Researcher: Which surface of the target does the binder cover?

Modeller: It lies across loops and short helical stretches of thiamine-phosphate synthase from Shouchella clausii, and its tail reaches into a pocket lined by the target's strands. All structures here are computed, and every binding outcome is inferred from them, not measured.

Researcher: The target sequence is: MKPFRLYAITGEEFHPGRDVVEVMEEAIQGGVDIIQLRDKTSSKKAVLEKARRLKKLAADYGIPFIVNDHIDVALAVDASGVHVGQDDLPLPEVRKLLGPDKIIGVSTHKLEEALEAEKNGADYIGVGPIFPTNSKADVVDPVTTAYIREVKEHVTIPFVAIGGIKRHNVREVIEAGAEAICVITEIVAARDVKAASQALLAAMEEASQ

The starting design, a 69-residue minibinder, is: SRRYEEFLRRVEQSPPPIQESFRQKAEDMMENAREAAAKRGGTPEEEEALLEQVYQALPIQLAGDADSF

In silico complex, binder last:
Amino acid sequence: MKPFRLYAITGEEFHPGRDVVEVMEEAIQGGVDIIQLRDKTSSKKAVLEKARRLKKLAADYGIPFIVNDHIDVALAVDASGVHVGQDDLPLPEVRKLLGPDKIIGVSTHKLEEALEAEKNGADYIGVGPIFPTNSKADVVDPVTTAYIREVKEHVTIPFVAIGGIKRHNVREVIEAGAEAICVITEIVAARDVKAASQALLAAMEEASQ
Amino acid sequence: SRRYEEFLRRVEQSPPPIQESFRQKAEDMMENAREAAAKRGGTPEEEEALLEQVYQALPIQLAGDADSF
Repeated sequence: MKPFRLYAITGEEFHPGRDVVEVMEEAIQGGVDIIQLRDKTSSKKAVLEKARRLKKLAADYGIPFIVNDHIDVALAVDASGVHVGQDDLPLPEVRKLLGPDKIIGVSTHKLEEALEAEKNGADYIGVGPIFPTNSKADVVDPVTTAYIREVKEHVTIPFVAIGGIKRHNVREVIEAGAEAICVITEIVAARDVKAASQALLAAMEEASQ
Repeated sequence: SRRYEEFLRRVEQSPPPIQESFRQKAEDMMENAREAAAKRGGTPEEEEALLEQVYQALPIQLAGDADSF
């Protein structure tokens, strides 16, 4: 897959009354170069309708469109690929369904998971959650930037850092060895989505120098 | 709103340097919702409905960047 720097995930609950396609287009115009539809609550029909619109948007800009969890939806809209977690279908089964040419990303929380995903042919891995939060219900404990350093040292496939990444802490993430980040609210909840995307990329470039 | 007040109380449990970041993000979401309501007709009822959705998302916002995919 083509190298990417800024991976934006949908979160419609963070912009009520705004069209998800408009928000994600503003993110792409700000320099987002890969997008994901993440929807764990809507009906399958509603997820499919959103996926069609977001696939067309991504195709118009020539960037990958990834569907989280819903392998059937990804197939139906000819998404660029899927992203799955540790409790979803195992990577070999997902590859069997998608074929050799689709992107498969896998969430990982420790080195053993990252090495297993690489061994089984993941196209990229998620590395996180990096930072803690003040509240939670269903999140795993933070793995911190130490995990970024471990993955950088032992894993050769692309990885993307995720979890609590904001403008004020992204420098630390890049300095630990991440070349790509993934965010939800830092982009999609922003007052100006395009400007927020631009600012994240600028901070990443500054930290790389 | 009662949920917004609850959110503010939970934000106060955060380290002081990041408290303002959480408040500003919540204010940004509320202002975006007000603008969205205005574009859709601008009634007080529509604005309040969108603001209520923002308030429901505030606990998720506190944890949202910790979500894995």

Each step is compared with the best design so far, the reference. Take N32H. Binder Asn32, in helix 2, hydrogen-bonds to target Arg191 and the backbone of Ala190. Does the replacement hurt or help?

Modeller: It hurts predicted binding badly, so Asn32 stays. The variant cannot be placed reliably on the target, leaving its contacts unknown. Probably the larger ring cannot reproduce the hydrogen bonds of the compact amide.

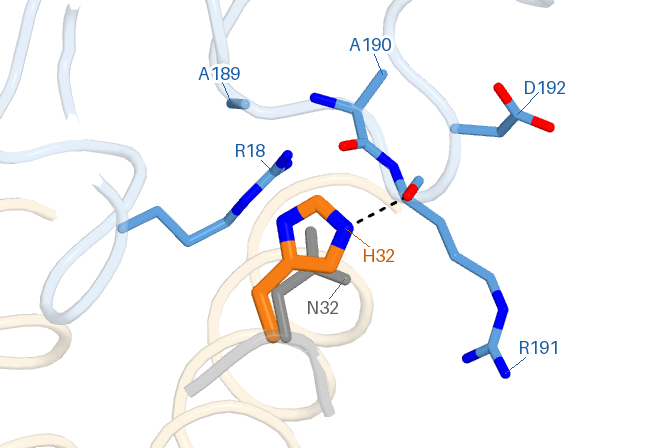
N32H is shown near target Ala190 and Arg191, with the old side chain gray, the new one orange and target residues blue. In every panel, a dashed line is a polar contact in that particular model; some don't hold up in repeat predictions, and the text doesn't count them.

Researcher: Binder Ala57, in helix 3, rests against target Glu13 and Phe14. Is binding better with A57F?

Modeller: No, it is predicted to be worse, and alanine stays. No trustworthy pose emerges, but a phenyl ring plausibly needs more room than this close approach allows.

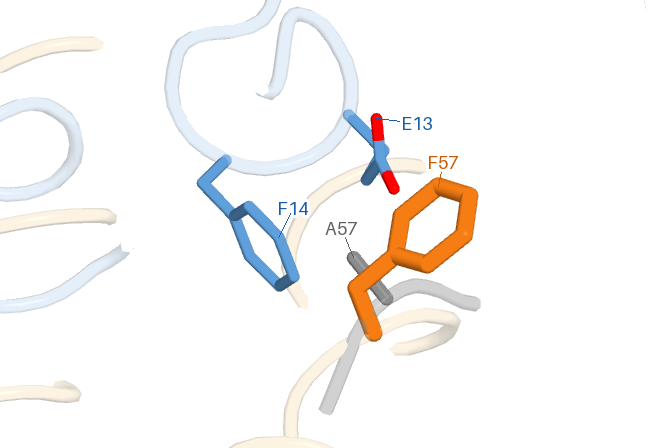
A57F is shown beside target Glu13 and Phe14.

Researcher: Asp67, in the binder's tail, only grazes target Arg38. Does D67G weaken the interaction?

Modeller: No, the modelled interaction is essentially unaffected, and the reference stands. Glycine makes no lasting contact. Binder Arg10 and Leu62 gain hydrogen bonds to target Asn134, while binder Asp65 loses its salt bridge to target Lys166, so these shifts may cancel.

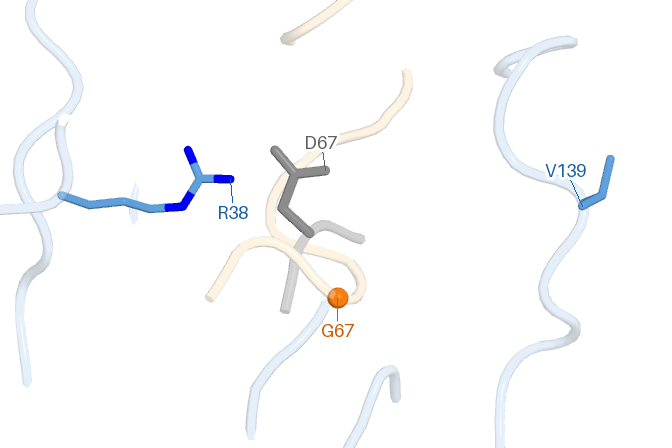
D67G is shown with target Arg38 and Val139.

Researcher: Binder Ile60, in helix 3, leans on target Phe14. What happens with I60R?

Modeller: Predicted binding improves greatly, and this becomes the reference. Arg60 keeps the Phe14 contact and forms a salt bridge with target Glu13, although it nears the like charge of target Arg38. Elsewhere, binder Arg10 and Leu62 gain contacts with target Asn134, and binder Asp65 loses its salt bridge. A flexible, charged side chain may suit this partly polar site better than branched isoleucine, but this step cannot separate gaining arginine from losing isoleucine.

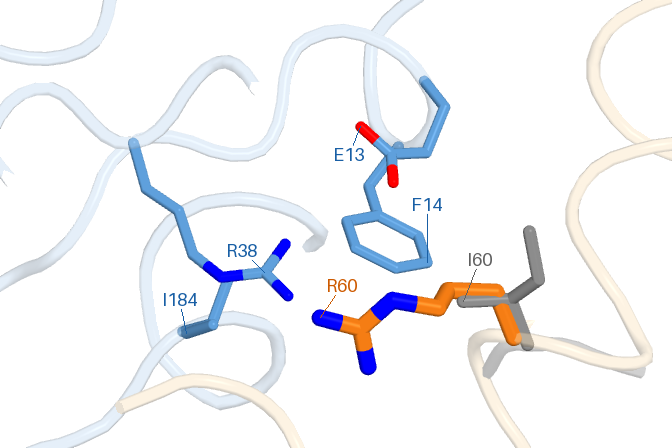
I60R is shown among target Glu13, Phe14, Arg38 and Ile184.

Researcher: Binder Ile18, early in helix 2, brushes target Asn134 and His168. Does I18D help or hurt?

Modeller: It helps in the prediction and joins the reference. Asp18 hydrogen-bonds to His168, and binder Phe22 settles against target Lys166, though binder Arg10 loses a hydrogen bond to Asn134. The likely gain is that a carboxylate finds a partner on a polar, basic patch where a hydrocarbon had little to do.

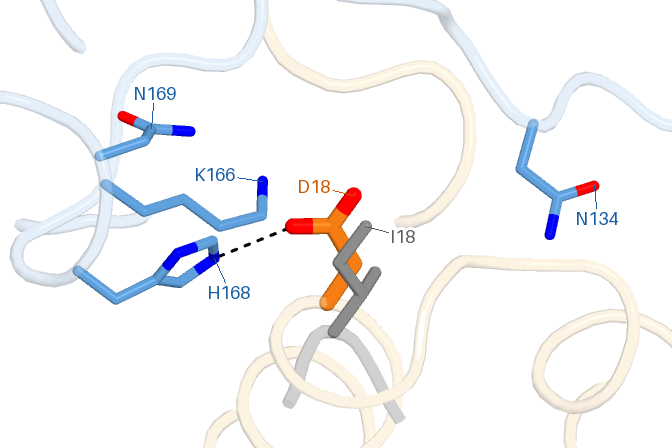
I18D is shown with target Asn134, Lys166, His168 and Asn169.

Researcher: Binder Glu6, in helix 1, scarcely reaches target Lys136. Ser68, in the tail, lies against target Arg38 and hydrogen-bonds to it through the binder backbone. Does E6V+S68Q bind better?

Modeller: No, predicted binding is about the same, and neither is kept. Val6 has no stable contact, while Gln68 retains the backbone bond, which presumably needs no particular side chain.

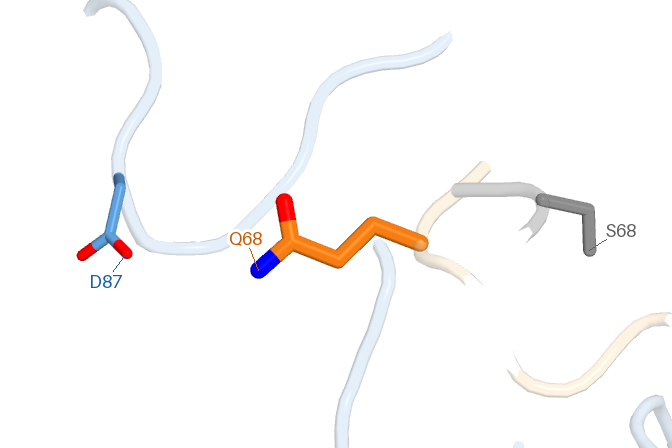
S68Q is shown near target Asp87, with the old binder laid onto the new pose.

Researcher: Binder Arg40, in helix 2, touches target Gly17 and hydrogen-bonds to its backbone. Does R40E weaken the interaction?

Modeller: No, the computed interaction hardly changes, and the reference stays. Glu40 has no steady partner, and packing is lost between binder Asn32 and target Arg191 and between binder Gln61 and target Phe14. Tolerating a charge reversal suggests that position 40 contributes little.

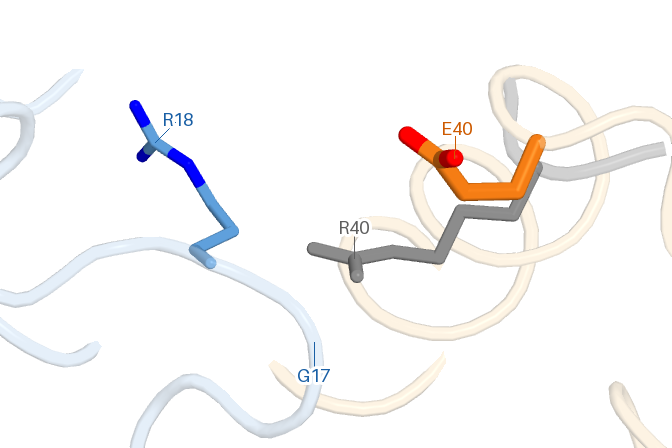
R40E is shown beside target Gly17 and Arg18.

Researcher: Binder Ser21, also in helix 2, sits against target Lys166. What happens with S21H?

Modeller: Binding is expected to stay level, so serine remains. His21 keeps that contact and hydrogen-bonds to target Glu186, whose backbone also gains a bond from binder Lys25. Binder Arg10 loses contact with target Lys136. The new bonds may only repay the cost of displacing water.

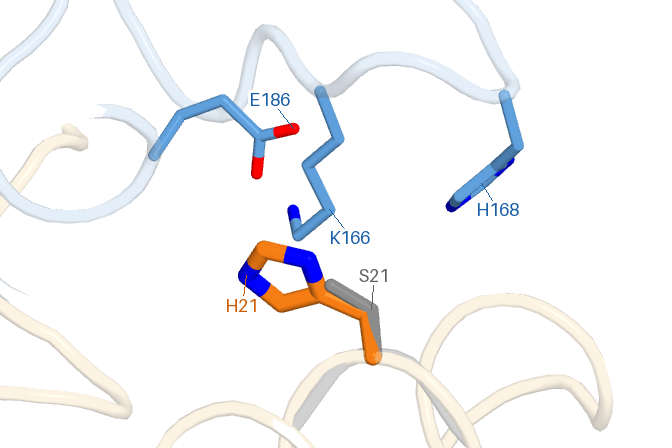
S21H is shown with target Lys166, His168 and Glu186.

Researcher: Binder Pro17, in helix 2, contacts target His168, and binder Gln61, in helix 3, contacts target Phe14. Does P17G+Q61L hurt or help?

Modeller: It helps predicted binding, and both replacements enter the reference. The binder's new Gly17 hydrogen-bonds to His168 through its backbone, Leu61 lies against target Thr185, and binder Asp18 gains a salt bridge with target Lys166. Removing proline's ring may let the backbone approach, and leucine may suit threonine's methyl group, but neither replacement can be credited alone.

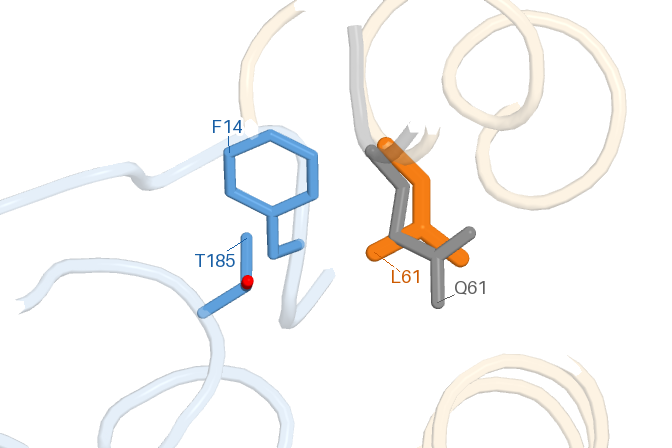
Q61L is shown with target Phe14 and Thr185.

Researcher: Binder Val54, in helix 3, rests on target Pro16. Is binding better with V54I?

Modeller: No, it is modelled as about the same, and valine stays. Ile54 meets the same proline, and binder residues 65 to 67 pick up contacts without evident benefit. Either branched side chain seems sufficient to cover the ring.

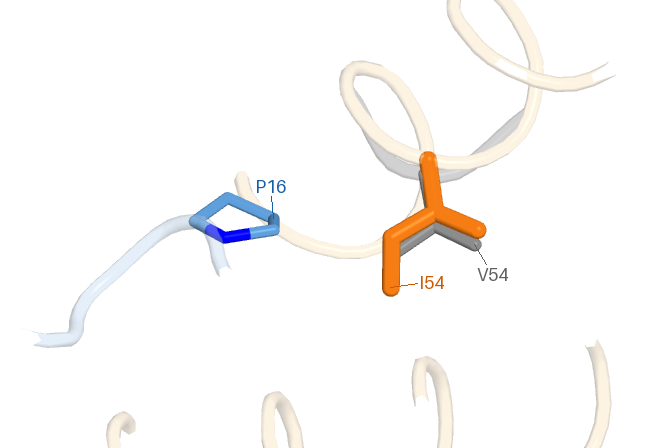
V54I is shown beside target Pro16.

Researcher: In this reference, binder Ser68 only skims target Arg38 and Ile162. Does S68A weaken the interaction?

Modeller: No, the predicted interaction is essentially unchanged, and the reference holds. Ala68 makes only glancing contacts, while binder Phe69 trades target His83 for His109 and Gly128. The serine hydroxyl appears dispensable.

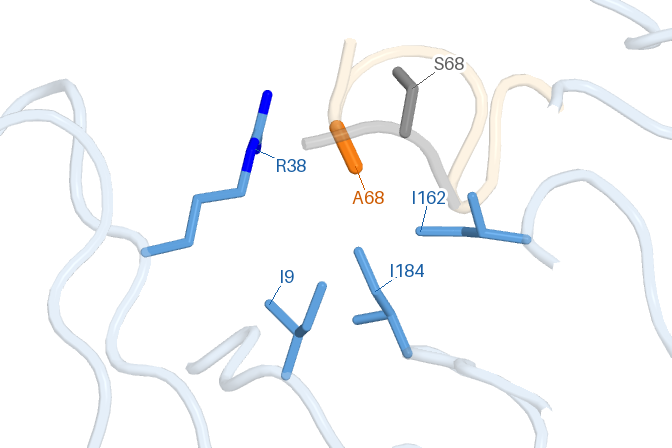
S68A is shown among target Ile9, Arg38, Ile162 and Ile184.

Researcher: Binder Asp67 now lightly touches target Ile162. What happens when the binder carries D67V?

Modeller: Modelled binding probably stays level, so it is not adopted. Val67 merely brushes target Arg38 and Asp138. As with glycine, the result suggests that the charge here matters little.

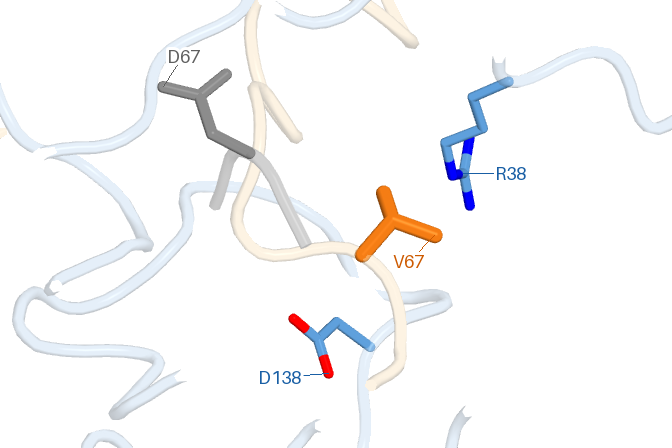
D67V is shown with target Arg38 and Asp138, with the old binder laid onto the new pose.

Researcher: Binder Glu31, in helix 2, lies against target Arg191. Binder Arg60 still touches target Phe14 near Arg38, but this reference lacks its salt bridge to Glu13. Does E31D+R60A hurt or help?

Modeller: Neither, according to the prediction, and the reference is retained. Asp31 still touches Arg191, and Ala60 still touches Phe14. The earlier gain at position 60 may therefore owe more to removing isoleucine than to adding a charge. Alanine might also relieve repulsion from Arg38, though the paired replacement leaves both ideas uncertain.

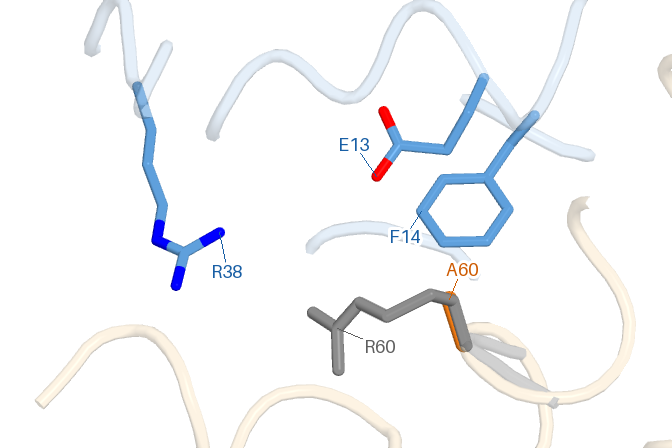
R60A is shown with target Glu13, Phe14 and Arg38.

Researcher: Binder Phe69 occupies the pocket formed by target Tyr7, Ile9, Gln36, His83, Ile162 and Cys182, while binder Asp67 just grazes Ile162. Does D67F+F69Q bind better?

Modeller: No, computed binding is about the same, and the pair is not kept. Gln69 leaves the pocket, but Phe67 takes its place against most of the same residues. The tail apparently rearranges to supply a ring from either position.

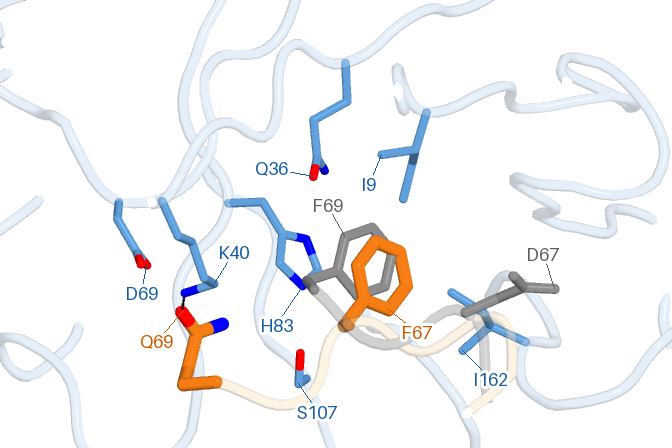
D67F+F69Q is shown with target Ile9, Gln36, Lys40, His83 and Ile162, with the old binder laid onto the new pose.

Researcher: Binder Leu61 sits against target Thr185. Does L61Y weaken the interaction?

Modeller: Yes, it weakens the predicted interaction, so leucine stays. Tyr61 touches both target Phe14 and Thr185, but binder Asp18 loses its salt bridge to target Lys166, and binder Lys25 loses its hydrogen bond to Thr185. The bulkier ring may shift helix 2 away from those partners.

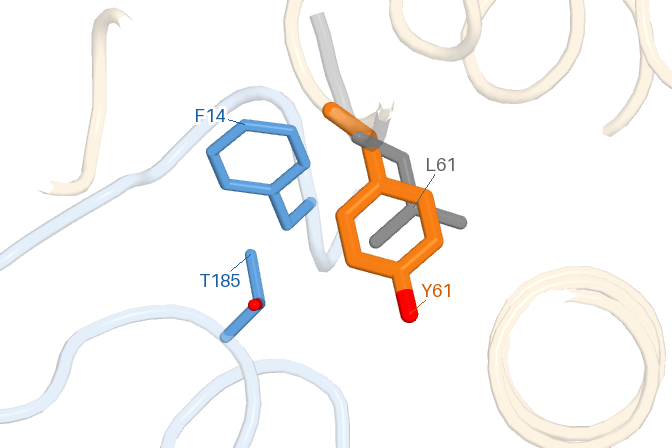
L61Y is shown beside target Phe14 and Thr185.

Researcher: Which design ranks best overall?

Modeller: The one carrying P17G+I18D+I60R+Q61L. It is predicted to bind far better than the start, with a confidently modelled interface.

Its sequence is: SRRYEEFLRRVEQSPPGDQESFRQKAEDMMENAREAAAKRGGTPEEEEALLEQVYQALPRLLAGDADSF

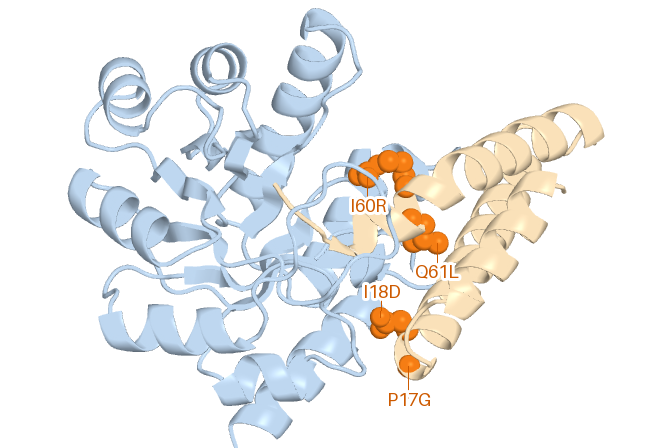
The final complex is shown with the target pale blue, the binder pale orange and the side chains that differ from the start as orange spheres.

Researcher: What does this target want from a binder?

Modeller: Along helix 2, the predictions favor well-placed polar groups: binder Asp18 facing target Lys166 and His168, and binder Asn32 facing target Ala190 and Arg191. Binder Lys25, Glu35 and Asp65 also form salt bridges, with target Glu186, Arg191 and Lys166 respectively, though no step tests them.

In helix 3, they favor a small residue at binder position 57 and arginine over isoleucine at 60, where alanine also seems tolerated. Leucine at 61, against target Thr185, is favored together with glycine at binder position 17. The target's pocket accepts a phenylalanine from tail position 69 or 67.

They disfavor histidine at binder position 32, phenylalanine at 57 and tyrosine at 61, each a larger ring placed where a smaller side chain already meets the target.